The target is a STAS domain-containing protein from Streptomyces.

Target sequence: MSVPHRAGMRPGPAPETGALTVPVRGELDDAGGQELIAVVVAHLGSPEPPPAVRLDFRELEGVDPLGLAALLMIHRHTSAAGAVLRLDNRPRSLERLLRQTNVLDHLTAAEAGRTGPGG

Starting minibinder sequence: SRRERRQRRNQRIFEHLKFISEVMLASADPESPSSIRFRQLLADLEASLAKPEAEFQAAYAALMAFLEEKTAE

Backbone model:
Amino acid sequence: MSVPHRAGMRPGPAPETGALTVPVRGELDDAGGQELIAVVVAHLGSPEPPPAVRLDFRELEGVDPLGLAALLMIHRHTSAAGAVLRLDNRPRSLERLLRQTNVLDHLTAAEAGRTGPGG
Amino acid sequence: SRRERRQRRNQRIFEHLKFISEVMLASADPESPSSIRFRQLLADLEASLAKPEAEFQAAYAALMAFLEEKTAE
């Protein structure tokens, strides 16, 4: 994950109108988690906040307990803003950690909501 | 100051580790030896916030090792 944002590398909308896609590359640890939180919070607080945040883990290389905590914090922020959180392209290591910690159920319970999208 | 920045970092780390620990503990038997040790490590980390940095780092390392062990099971 790169903190500097270049034109060819910036997060872009997903096919859904206004959705934010954030590539998560490298290590999702304390530093990586703080950077990811900052990016998501900035977009949720923008004049035109996204109705959905999609985290793309295709290039994820590692994750630790502080990285998992960052995902929980992000879920809180998206829920508070009324945005849907999606966790796409999860490698086996992340899938296993999310299931073993019960974090996956926690993160997806709000996504399985009964009402349509806010907005 | 440097001391204040370190204290804020340590507080944040504790709050984040507490959050994931509480999610994990909610689905576990609260009386198991594992759950008792988990809470003990979390309490030690909390107490270390008021102690020298080396004691925080030791408590942090112990809790992180425990969490990594739990997720490997």
């Amino acid at each position: 994950m790169s903190v500097p944002h270049r034109a060819g590398m910036r997060p872009g909308p997903a096919p859904e109108t206004g959705a934010l896609t954030v590539p998560v590359r490298g290590e999702l640890d304390d530093a990586g988690g703080q950077e990811l939180i900052a990016v998501v919070v900035a977009h949720l607080g923008s004049p035109e906040p996204p109705p959905a945040v999609r985290l793309d883990f295709r290039e994820l290389e590692g994750v630790d307990p502080l990285g998992l905590a960052a995902l929980l914090m992000i879920h809180r922020h998206t829920s508070a803003a009324g945005a849907v959180l999606r966790l796409d392209n999860r490698p086996r290591s992340l899938e296993r950690l999310l299931r073993q910690t019960n974090v996956l159920d926690h993160l997806t319970a709000a996504e399985a909501g009964r009402t349509g999208p806010g907005g | 100051s440097r001391r204040e920045r370190r204290q804020r970092r340590n507080q944040r780390i504790f709050e984040h580790l507490k959050f994931i620990s509480e999610v994990m503990l909610a689905s576990a038997d609260p009386e198991s030896p594992s759950s008792i040790r988990f809470r003990q490590l979390l309490a030690d980390l909390e107490a270390s916030l008021a102690k020298p940095e080396a004691e925080f780092q030791a408590a942090y390392a112990a809790l992180m090792a425990f969490l990594e062990e739990k997720t490997a099971e």

All structures and binding outcomes here come from computation, not experiment.

The first mutant, with phenylalanine in place of binder Tyr60 and glutamate in place of Leu67, shows far poorer predicted binding. Originally these helix 3 residues rest on target Leu66 and Pro65, respectively; the mutant cannot be placed reliably. A charge on this nonpolar patch is a plausible cause, though the lost hydroxyl may contribute. The starting sequence remains the working design.

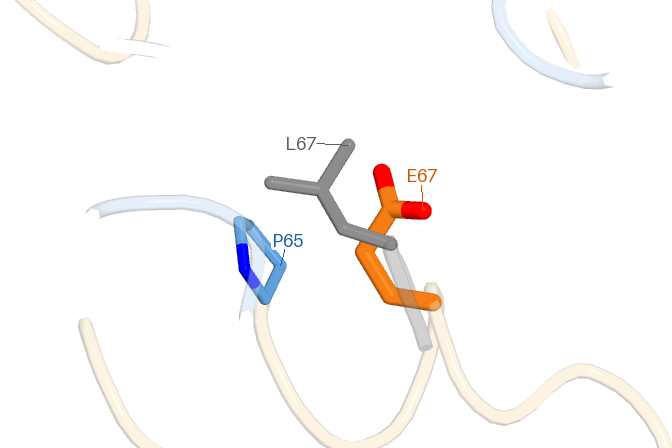
Glutamate in place of Leu67, overlaid on the earlier pose near target Pro65, with the old side chain gray, the new orange and target residues blue. Each close-up shows one of several predicted models, with close polar atoms joined by dashes; the description keeps to bonds found in a majority of the models.

With alanine in place of Arg12 and glycine in place of Tyr60, modelled binding drops sharply. Arg12, in helix 1, forms a salt bridge with target Asp30 and lies against Gln34. The mutant has no dependable pose, probably because it removes both that charge and the ring covering target Leu66.

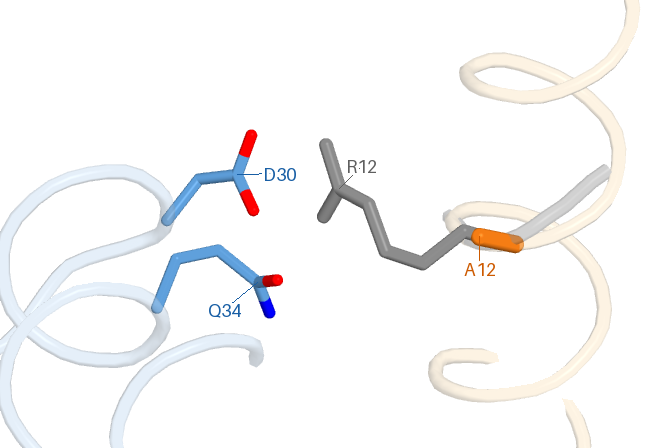
Alanine in place of Arg12, overlaid on the earlier pose near target Asp30 and Gln34.

With valine in place of Arg12 and isoleucine in place of Phe19, binding is expected to be greatly reduced. Phe19, also in helix 1, spans target Leu72, Met73 and Arg76. No clear binding mode emerges; valine cannot pair with target Asp30, and two beta-branched residues may also weaken the helix.

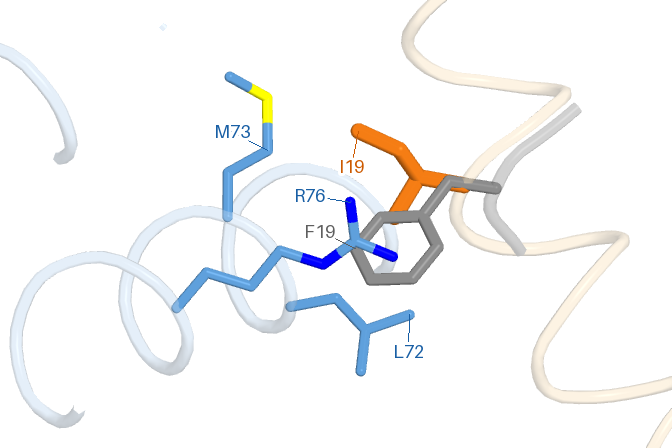
Isoleucine in place of Phe19, with target Leu72, Met73 and Arg76.

After asparagine is put in place of Arg12 and threonine in place of Glu73, predicted affinity is much lower. The complex becomes uncertain. Since the binder's terminal Glu73 only grazes target Gln100, the missing Arg12 salt bridge is the likelier cause.

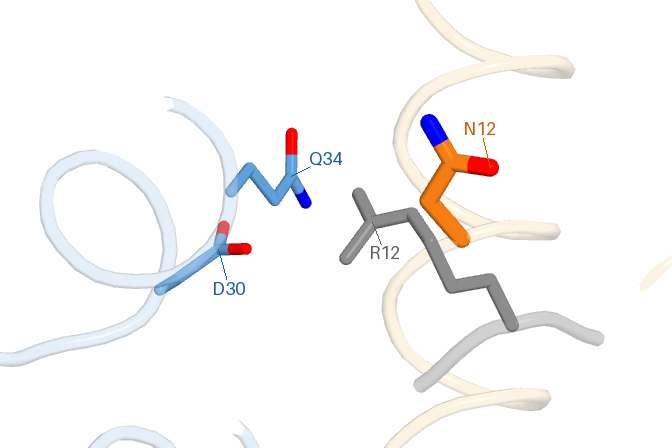
Asparagine in place of Arg12, with target Asp30 and Gln34.

The mutant with lysine in place of Ser27 and isoleucine in place of Ala72 shows poorer computed binding. Where serine skims target Asn102, lysine rests on it and pairs with Asp105, and binder Val23 gains contact with target Val103. Binder position 72 loses a faint contact with target Gln100. These mostly added contacts do not explain the decline.

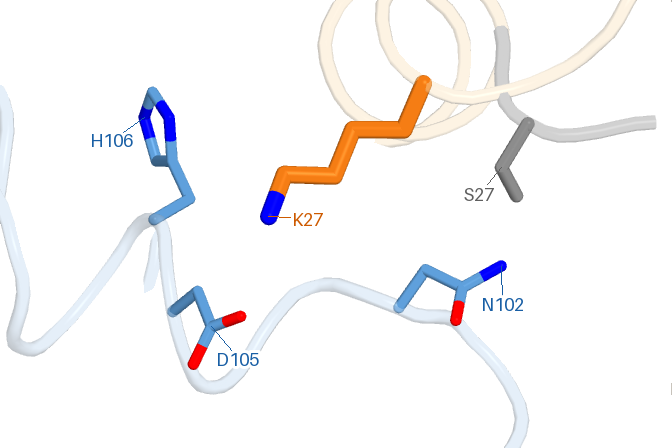
Lysine in place of Ser27, with target Asn102, Asp105 and His106.

Given glycine in place of Ser27 and leucine in place of Phe38, binding rises sharply in the model. Position 27 still only skims target Asn102, and position 38, in helix 2, has no lasting target contact before or after. Binder Val23 gains target Val103, but it also does so in the preceding mutant, so the contacts leave the improvement unexplained. Both edits enter the working design.

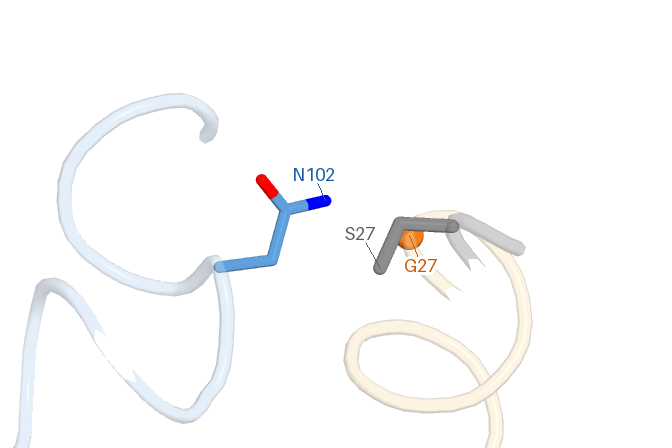
Glycine in place of Ser27, with target Asn102.

With proline in place of Leu67 and aspartate in place of Glu68, predicted binding is greatly reduced. Both original residues lie against target Pro65, and the mutant finds no reliable pose. Proline probably disrupts helix 3, while aspartate keeps a negative charge at a position close to target Asp64.

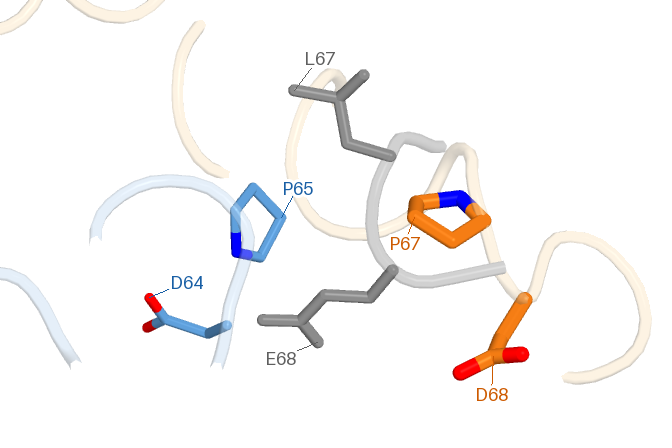
Proline in place of Leu67 and aspartate in place of Glu68, overlaid on the earlier pose near target Asp64 and Pro65.

After threonine is put in place of Arg12 and leucine in place of Met64, computed affinity is much lower. Met64 covers target Pro65 and Leu66 in the working design, whereas the mutant's placement is uncertain. Branched leucine may fit less well than flexible methionine, but losing the arginine's charge could suffice.

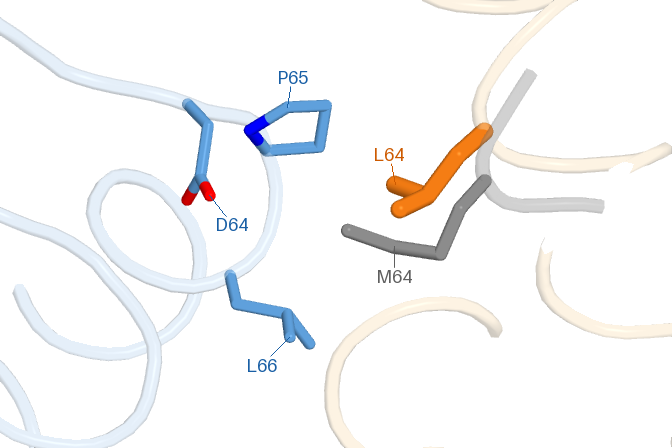
Leucine in place of Met64, with target Asp64, Pro65 and Leu66.

The mutant with methionine in place of Ile20 and serine in place of Gly27 shows poorer predicted binding. Methionine keeps isoleucine's contacts with target Ala69 and Leu72 and adds Leu68. Binder Arg12 gains a hydrogen bond to target Gln34, and binder Glu68 no longer sits close to target Asp64. These seemingly favorable shifts do not account for the loss, which could stem from either edit.

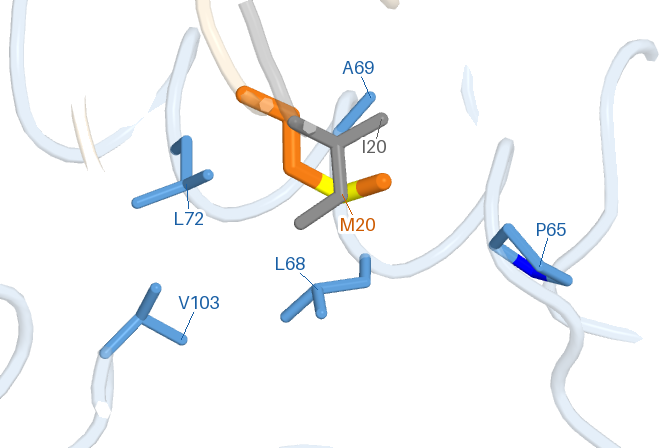
Methionine in place of Ile20, with target Leu68, Ala69 and Leu72.

With glutamine in place of Arg12 and tyrosine in place of Phe19, modelled binding drops steeply. Glutamine loses the salt bridge to target Asp30 and only brushes Gln34, while tyrosine keeps target Leu72 and Arg76 but loses Met73. A neutral polar group appears to be no substitute for arginine.

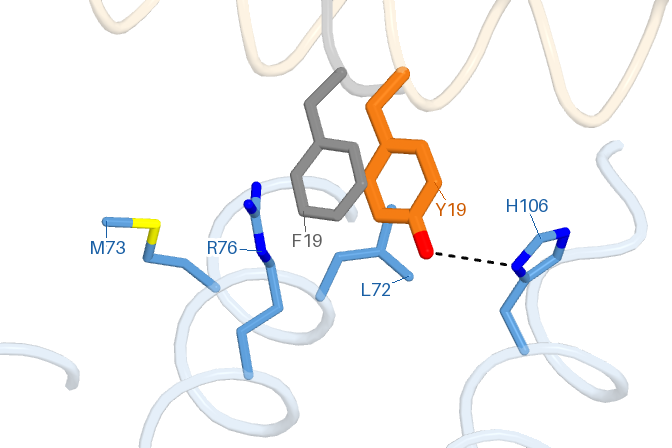
Tyrosine in place of Phe19, with target Leu72, Met73 and Arg76.

With histidine in place of Met24 and leucine in place of Ala72, binding is expected to be much weaker. Beforehand, Met24 rests on target Thr101 and Ala72 grazes target Leu97; afterwards, no dependable complex forms in the model. A polar ring may suit the methionine's site poorly, or leucine may crowd the interface edge.

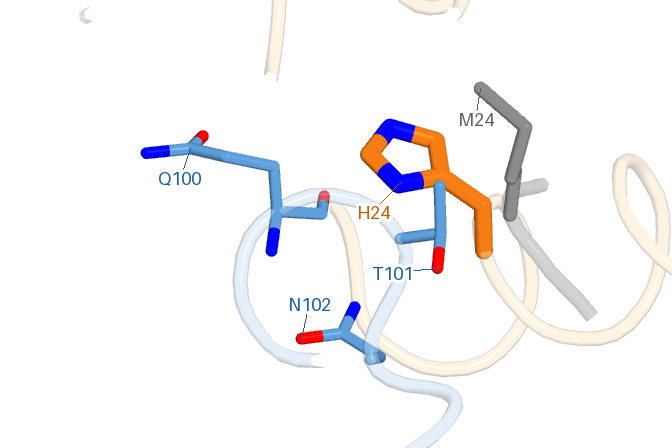
Histidine in place of Met24, with target Gln100, Thr101 and Asn102.

After tyrosine is put in place of both Leu17 and Thr71, predicted affinity is far lower. Leu17 normally meets target Leu66, and Thr71 meets target Leu97 and Thr101. The mutant lacks a clear pose, suggesting that at least one site cannot accommodate a bulky phenol ring.

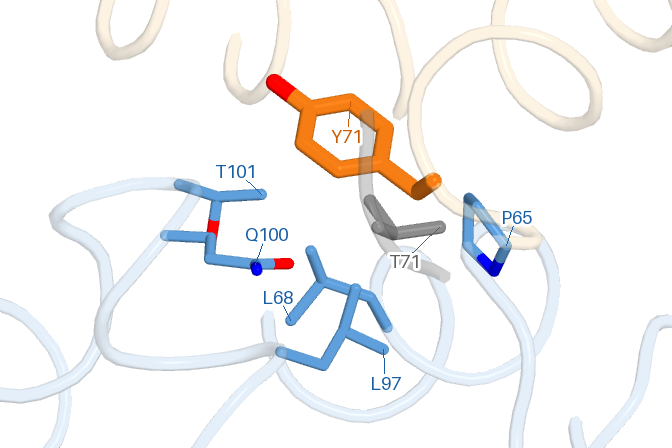
Tyrosine in place of Thr71, with target Pro65, Leu97 and Thr101.

The mutant with alanine in place of His16 and leucine in place of Ile20 shows better computed binding. Alanine gives up histidine's contact with target Met73 and lightly touches Leu66 and Ala69. Leucine keeps target Leu72 and trades Ala69 for Pro65 and Leu68, while binder Val23 gains a backbone hydrogen bond to target Asn102. Together, these helix-favoring residues may seat helix 1 better on the nonpolar surface. Both join the working design.

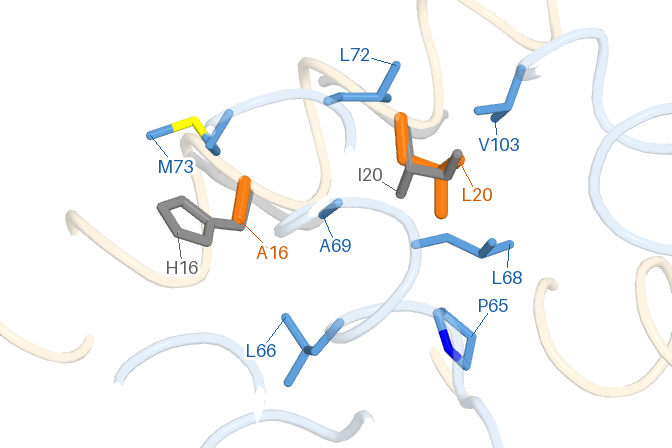
Alanine in place of His16 and leucine in place of Ile20, with target Pro65, Leu68, Ala69, Leu72 and Met73.

Given phenylalanine in place of both Leu17 and Leu67, binding drops in the model. Position 17 retains target Pro65 and Leu66, and position 67 adds target Thr101 to Pro65, but binder Glu68 loses its contact with that proline. The larger rings may crowd this patch.

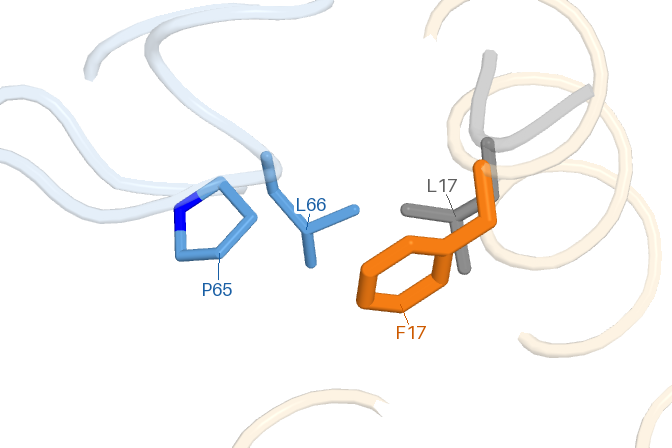
Phenylalanine in place of Leu17, with target Pro65 and Leu66.

With valine in place of Phe19 and isoleucine in place of Leu67, predicted binding is roughly maintained. Valine keeps target Leu72 but loses Met73 and Arg76, and isoleucine still meets target Pro65. The ring at position 19 therefore seems dispensable. Neither edit is carried forward.

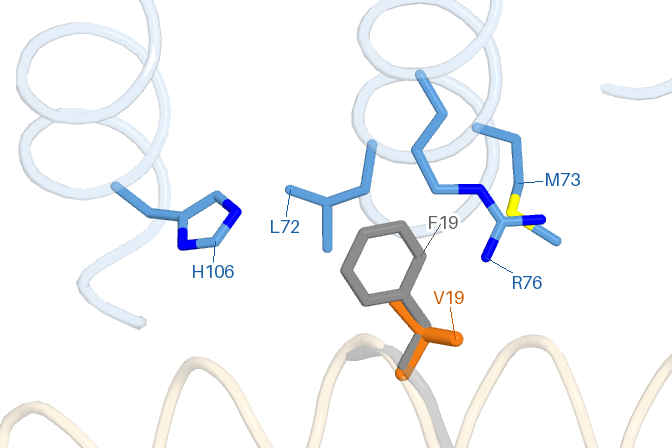
Valine in place of Phe19, with target Leu72, Met73 and Arg76.

After leucine is put in place of Arg12 and threonine in place of Phe19, computed affinity is much lower. Leucine forfeits the bridge to target Asp30 and scarcely reaches Gln34; threonine retains target Leu72 and Met73 but not Arg76. Binder Leu20 gains target Ala69, but binder Val23 loses its packing and hydrogen bond with target Asn102. Since position 19 tolerates similarly sized valine, the arginine edit is the likelier cause.

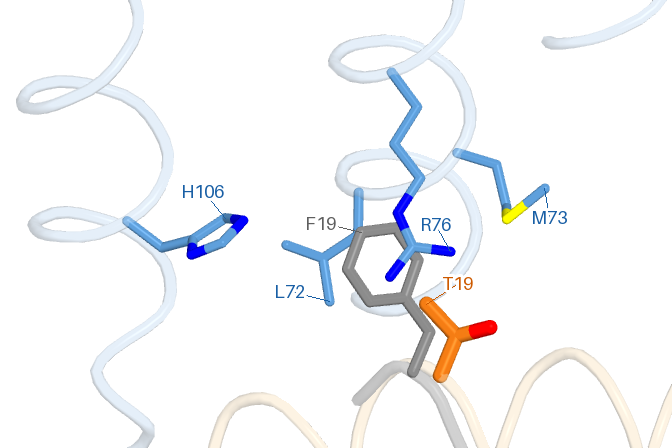
Threonine in place of Phe19, with target Leu72, Met73 and Arg76.

The mutant with glutamate in place of Phe19 and methionine in place of Thr71 shows essentially unchanged predicted binding. Glutamate keeps target Leu72, loses Met73 and forms a salt bridge with Arg76. Methionine extends from target Leu97 to Asp64, Pro65 and Leu68. The cost of desolvating a charge and ordering a flexible chain may offset these gains. The working design stays as it is.

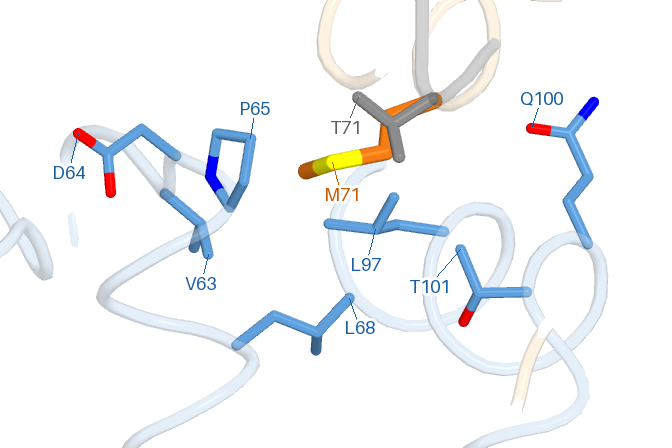
Methionine in place of Thr71, with target Asp64, Pro65, Leu68 and Leu97.

The best design overall carries Ala16, Leu20, Gly27 and Leu38. It has a confidently modelled interface and is predicted to bind far better than the start.

Final sequence: SRRERRQRRNQRIFEALKFLSEVMLAGADPESPSSIRLRQLLADLEASLAKPEAEFQAAYAALMAFLEEKTAE

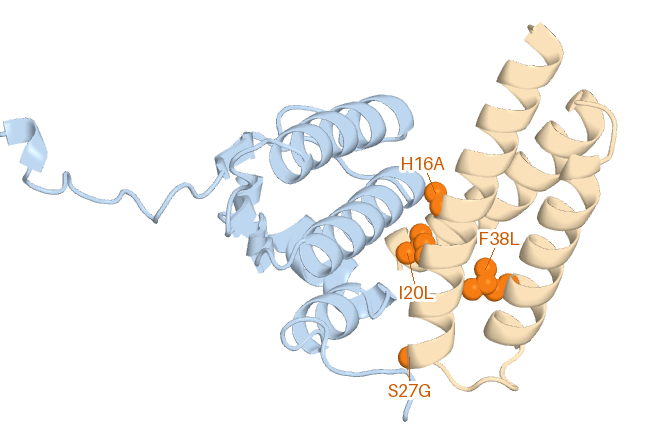
The final complex, with the target pale blue, the binder pale orange and side chains that differ from the start as orange spheres.

The predictions favor arginine at binder position 12, paired with target Asp30: every mutant replacing it fares far worse, although each carries a second edit. They also favor aliphatic side chains on helix 1, with Leu17, Leu20, Val23 and Met24 covering the target's Pro65 to Leu72 surface and Thr101 to Val103. On helix 3, Tyr60, Met64, Leu67 and Glu68 surround target Pro65 and Leu66, and Thr71 meets target Leu97. Ala16 with Leu20, and Gly27 with Leu38, are supported only as pairs.

Position 19 appears permissive, accepting valine or glutamate in mutants that keep contact with target Leu72. The predictions disfavor mutants with glutamate or proline at position 67, histidine at 24, or aromatic rings at 17, 67 or 71, though none of these edits is tested alone. Extra contacts do not by themselves ensure better predicted binding.